# Shaping a minibinder for a PilZ domain-containing protein

The target is a PilZ domain-containing protein from Pseudoalteromonas.

Target sequence: MIHEDKRRFMRMMVNAQAELTVSQSGEKIVGVCQDLSATGLSVEIDSPLEVGELTTVFINSKSATIPPFNANAKVVRCTSTEDSSDAYIIGLEIVQIN

Starting binder: DDEQEQEEEEIIEEIIREALRLYRENNLDENELFFLILILVFRRAARRAREEGGDDERRRRRFLRFAARLLERAFERVMEIINNQ

Here is the predicted structure of the unmutated complex.
Amino acid sequence: MIHEDKRRFMRMMVNAQAELTVSQSGEKIVGVCQDLSATGLSVEIDSPLEVGELTTVFINSKSATIPPFNANAKVVRCTSTEDSSDAYIIGLEIVQIN
Amino acid sequence: DDEQEQEEEEIIEEIIREALRLYRENNLDENELFFLILILVFRRAARRAREEGGDDERRRRRFLRFAARLLERAFERVMEIINNQ
Repeated sequence: MIHEDKRRFMRMMVNAQAELTVSQSGEKIVGVCQDLSATGLSVEIDSPLEVGELTTVFINSKSATIPPFNANAKVVRCTSTEDSSDAYIIGLEIVQIN
Repeated sequence: DDEQEQEEEEIIEEIIREALRLYRENNLDENELFFLILILVFRRAARRAREEGGDDERRRRRFLRFAARLLERAFERVMEIINNQ
């Protein structure tokens, strides 16, 4: 087992719908959360966000048994995908769990 | 240190017990089980970080440390349990 590499990649593959609300504008953006860890998450959306933007992230499971993930997060990375110029991977740093 | 680690182990055991109960009772799949564990860990780590006080930045750093460590330990423990069945 590769200790440090696995610890850095202790990210859960989520592949679930996520709703971002940009705090400053109130804009709501629906995308797909790709992975989630204690430090942050990545979400694919169809528009870019500025690094430093504050957001609220909501991820609900299809199962009613599982409570939603709800957090305040800051955009720390925004990159376009290789497959499409209309898709962006947003890196988010968790600021606070709600 | 040893007291901190013991307390974390008790938290992990509580989380795993609850997650496995819900997993079995509601026929969750493994992805749902791990997402449930992640949510339970985050909620407990956030509560613990708030209870210890301090300014917002110090609380956030404690949350990140607690959550990352608890997740690592909880996922390792659950993988062990599942693989032994």

Every structure and outcome here comes from a computer model and, however plausible, remains unconfirmed by experiment.

## The first helix and the central contact

What happens on changing the binder's leucine 22 to lysine, in helix 1? The substitution is predicted to be neutral. Leu22 rests against target Thr65, whereas lysine only grazes it, and binder Asn26 loses its hydrogen bond there. New target contacts from binder Arg60 may compensate. Leucine stays.

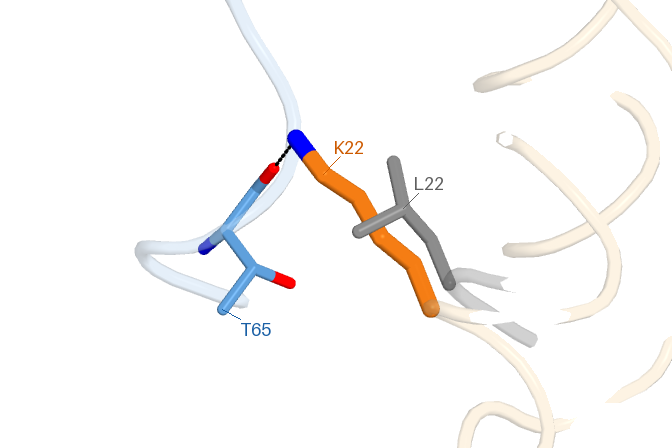
Leucine 22 to lysine beside target Thr65, with the old side chain gray, the new one orange and target residues blue. These views use one predicted model apiece and draw its polar contacts as dashes; the text goes by what most predictions agree on, which may be fewer bonds.

And phenylalanine 42 to isoleucine, in helix 2? Predicted affinity is far lower. The ring spans target Leu36, Ser37, Ala38, Phe69, Ile94 and Ile97, while isoleucine reaches only Ala38 and Ile97. A short, branched side chain apparently cannot fill this largely hydrophobic patch.

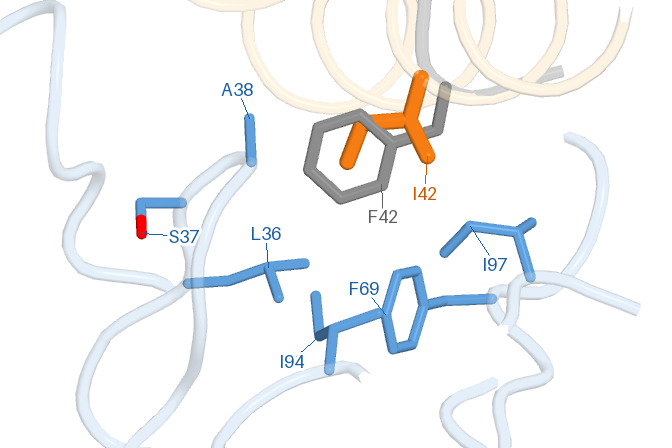
Phenylalanine 42 to isoleucine among target Leu36, Ser37, Ala38, Phe69, Ile94 and Ile97.

## Along the third helix

How does isoleucine 82 to leucine fare, near the end of helix 3? It ranks higher and becomes the running best. Neither residue holds onto the target, so direct contacts offer no explanation, though binder Arg60 gains a hydrogen bond to the target's Ile94 backbone. Leucine's greater helix propensity may help.

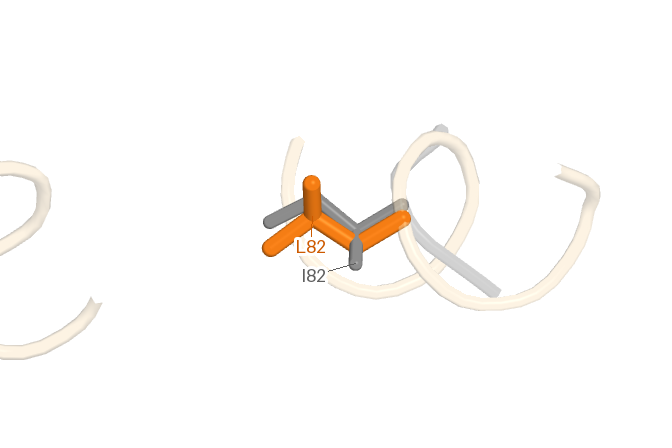
Isoleucine 82 to leucine, with no target residue near enough to draw.

What about phenylalanine 63 to valine with phenylalanine 75 to tyrosine? The calculation strongly disfavors the pair. Valine loses Phe63's contact with target Ile97, tyrosine trades target Ile2 and Met10 for Phe9, and the binder shifts position. Either the lost bulk or the added hydroxyl could be responsible.

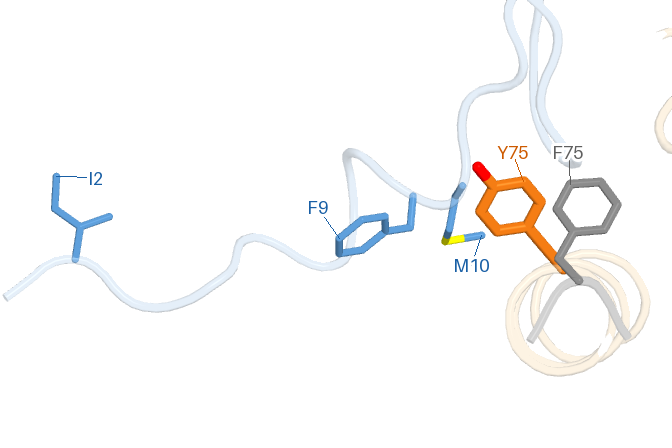
Phenylalanine 75 to tyrosine near target Ile2, Phe9 and Met10.

Now suppose we change leucine 64 to alanine and alanine 68 to aspartate? Predicted affinity is higher, and both enter the running best. Position 64 moves from target Ala38 and Thr39 to Phe9 and Ala38. Position 68 keeps touching Phe9 and adds a hydrogen bond to the target's Met10 backbone. A carboxylate suits an exposed backbone NH, and alanine may allow a closer fit, but their contributions cannot be separated.

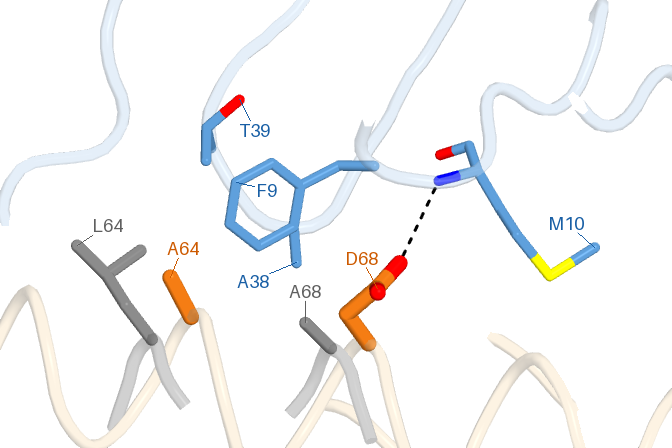
Leucine 64 to alanine and alanine 68 to aspartate beside target Phe9, Met10, Ala38 and Thr39.

## The second helix and its neighbors

What follows from isoleucine 37 to alanine, leucine 38 to methionine and phenylalanine 42 to leucine? This step ranks lower. Position 37 stays clear of the target. Met38 adds target Ser37 to its Met12 and Leu36 contacts, while Leu42 loses Ser37, and binder Phe63 leaves target Ala38. The missing ring is a plausible cause, though this step alone cannot establish it.

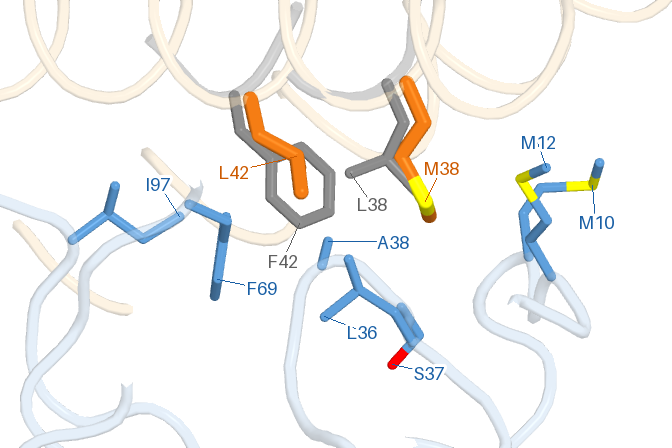
Phenylalanine 42 to leucine and leucine 38 to methionine near target Met12, Leu36, Ser37, Ala38 and Phe69.

How about phenylalanine 35 to tyrosine, aspartate 56 to valine and glutamate 72 to arginine? The calculation favors the trio, which joins the running best. Tyr35 keeps target Met12 and Ile66 and exchanges Ser61 for Val14. Val56 brushes target Val95, where aspartate had no lasting contact. Arg72 still lies against target Met10 and also hydrogen-bonds to the Arg8 backbone, as a long donor side chain can. Any of these could contribute.

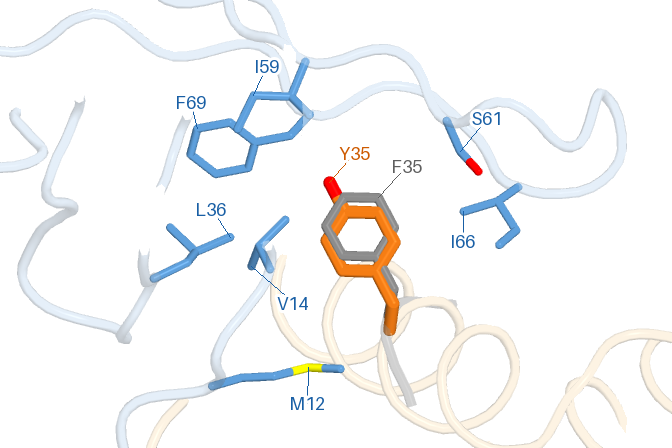
Phenylalanine 35 to tyrosine near target Met12, Val14, Ser61 and Ile66.

Where do phenylalanine 34 to lysine and phenylalanine 42 to histidine take us? The design ranks far lower. Lys34 lies against target Met12, which phenylalanine only skimmed. His42 keeps most of the old ring's partners and hydrogen-bonds to the backbone of target Ser37 and Ala38. Those bonds may not repay the burial of a polar ring, although lysine could share the blame.

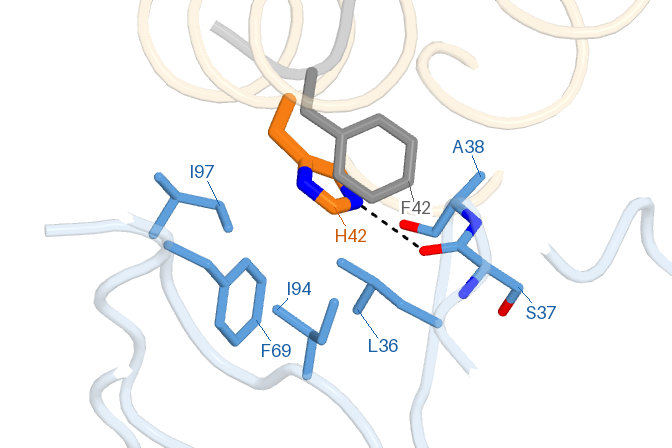
Phenylalanine 42 to histidine among target Leu36, Ser37, Ala38, Phe69 and Ile97.

What does phenylalanine 42 to leucine do alone? It is predicted to be deleterious. Leucine retains target Leu36, Ala38 and Phe69 and adds Ile97, but gives up Ser37, while binder Phe63 and Ala64 both lose Ala38. Hydrophobicity seems insufficient without the ring's broad, flat shape.

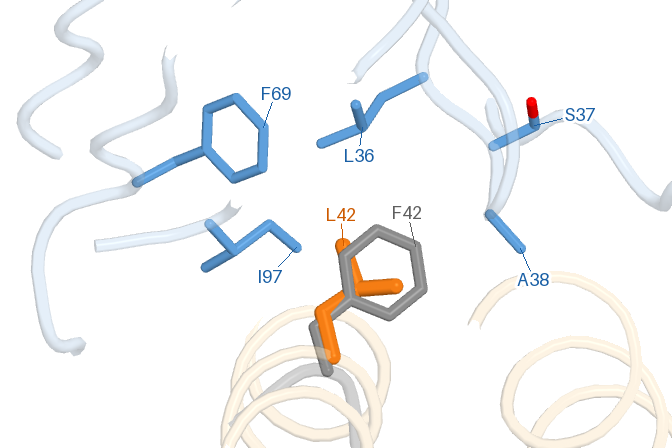
Phenylalanine 42 to leucine among target Leu36, Ser37, Ala38, Phe69 and Ile97.

And isoleucine 39 to tryptophan with aspartate 68 to arginine? The pair is strongly disfavored, and the model cannot place the binder reliably. In the running best, Ile39 fits against target Pro67 and Phe69, and Asp68 bonds to the Met10 backbone. Tryptophan might crowd the first site, and arginine cannot replace a hydrogen-bond acceptor, but both explanations are conjecture.

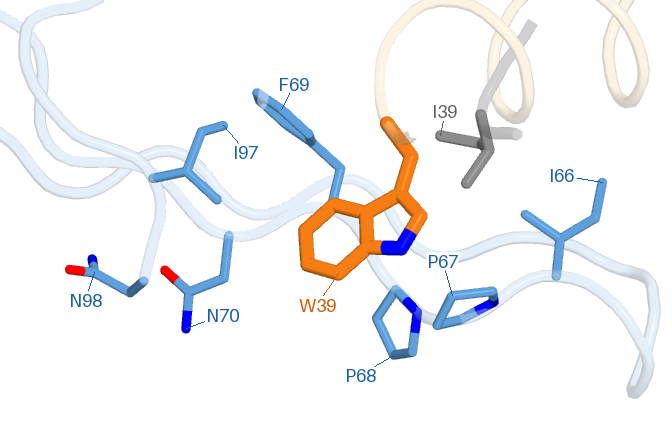
Isoleucine 39 to tryptophan near target Ile66, Pro67, Pro68 and Phe69.

What if we change phenylalanine 42 to tryptophan and arginine 60 to tyrosine? Predicted affinity is much lower. Trp42 adds target Ile94 and Ile97 and bonds to the Ser37 and Ala38 backbone. Tyr60 bonds to the backbone of target Thr39 and Ile94 but forfeits arginine's salt bridge with Glu93. Binder Phe63 and Ala64 lose target Ala38, so crowding, the lost charge pair, or both may outweigh the gains.

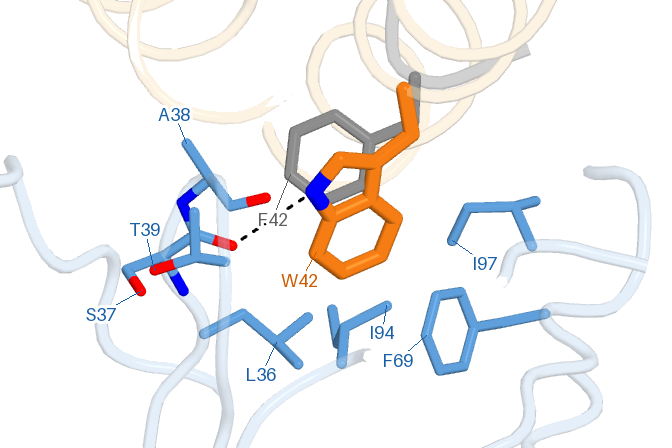
Phenylalanine 42 to tryptophan among target Leu36, Ser37, Ala38, Phe69, Ile94 and Ile97.

## Around the target's N-terminal segment

How does the model treat asparagine 31 to glutamine with aspartate 68 to glutamate? The rank is essentially unchanged, so the running best stands. Gln31 hydrogen-bonds to the backbone of target Met13, a residue asparagine only brushed. Glu68 preserves the target Phe9 contact and Met10 backbone bond, suggesting that either acid serves.

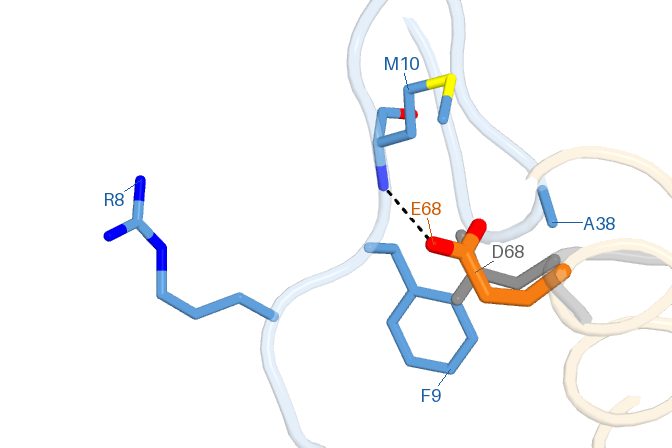
Aspartate 68 to glutamate beside target Arg8, Phe9, Met10 and Ala38.

What comes of phenylalanine 75 to glycine? It is predicted to be highly deleterious. The ring's packing against target Met10 disappears, leaving a faint touch on Phe9, and binder Arg72 loses its bond to target Arg8. Glycine probably both uncovers the methionine and loosens helix 3.

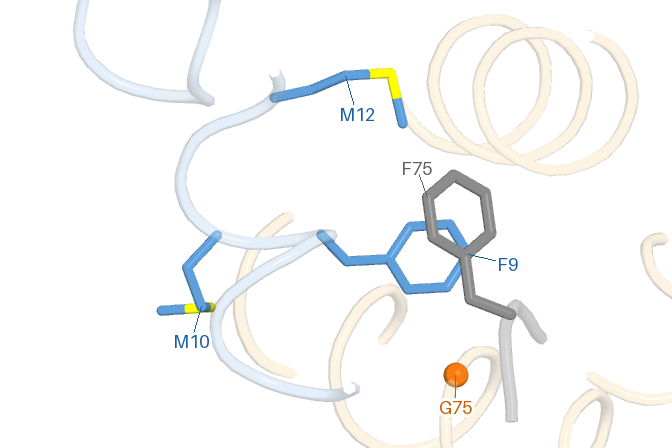
Phenylalanine 75 to glycine near target Phe9, Met10 and Met12.

## Across the two binding helices

Consider leucine 36 to isoleucine with leucine 71 to glutamate: what results? This design ranks far lower. Position 36 touches target Ile66 either way. Position 71 abandons target Met10 for a hydrogen bond to the Ala38 backbone, and binder Leu38 loses target Met12. Placing a charge in this greasy region is the likelier cost, though it is not tested alone.

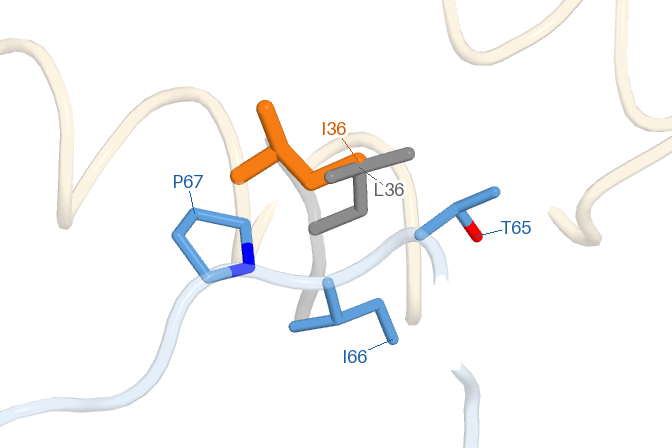
Leucine 36 to isoleucine beside target Thr65, Ile66 and Pro67.

And phenylalanine 34 to tyrosine with arginine 43 to isoleucine? The calculation is indifferent, and neither is kept. Tyr34 sits more firmly against target Met12, while Ile43 meets target Pro67 just as arginine does. That contact seems to need carbon surface more than charge.

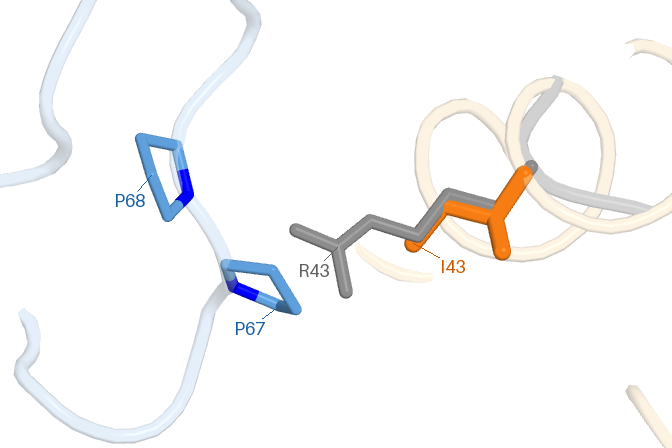
Arginine 43 to isoleucine beside target Pro67 and Pro68.

What happens with phenylalanine 42 to leucine, phenylalanine 63 to isoleucine and arginine 72 to tyrosine? Predicted affinity is lower. Leu42 again misses target Ser37, and Ile63 loses target Ala38 and Ile97. Tyr72 keeps target Met10 but not the Arg8 backbone bond. Since Leu42 is disfavored by itself, the cost of the other two is uncertain.

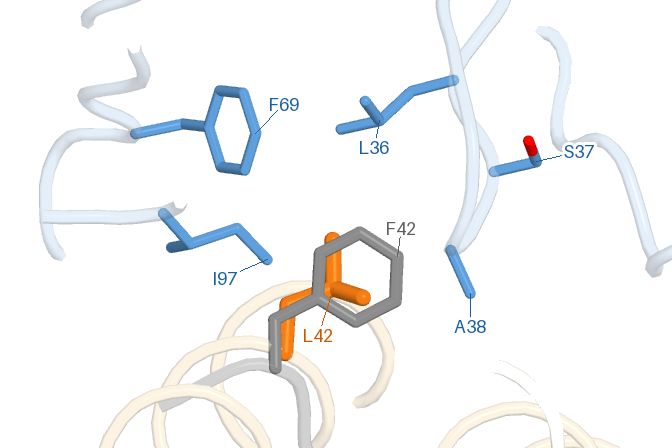
Phenylalanine 42 to leucine against target Leu36, Ser37, Ala38, Phe69 and Ile97.

## What the target wants

The best design carries Tyr35, Val56, Ala64, Asp68, Arg72 and Leu82. It ranks far higher than the start, and its interface is modelled with confidence.

Final binder: DDEQEQEEEEIIEEIIREALRLYRENNLDENELFYLILILVFRRAARRAREEGGDVERRRRRFARFADRLLRRAFERVMEILNNQ

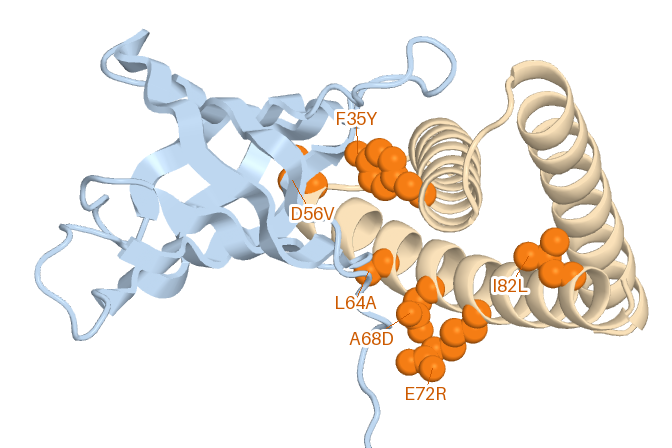
The final complex, with the target pale blue, the binder pale orange and side chains that differ from the start as orange spheres.

The predictions favor a hydrophobic core across binder helices 2 and 3. The clearest preferences are for Phe42, over target Leu36, Ser37, Ala38 and Phe69, and Phe75, against target Met10. Less directly, they support a ring at binder position 63 by target Ala38 and Ile97, an aromatic at 35 by target Met12 and Ile66, and moderate aliphatic side chains at 38, 39 and 71.

Around that core, the favored design has a small residue at 64, an acid at 68 and arginine at 72 to engage the target's backbone, and Arg60 paired with target Glu93. Binder positions 22, 31 and 43 appear tolerant.

The predictions argue against replacing Phe42 or stripping away the ring at 75. With less certainty, they also disfavor shrinking 63, enlarging 39, putting a positive charge at 68 or a negative one at 71, and trading hydrophobic packing for extra hydrogen bonds.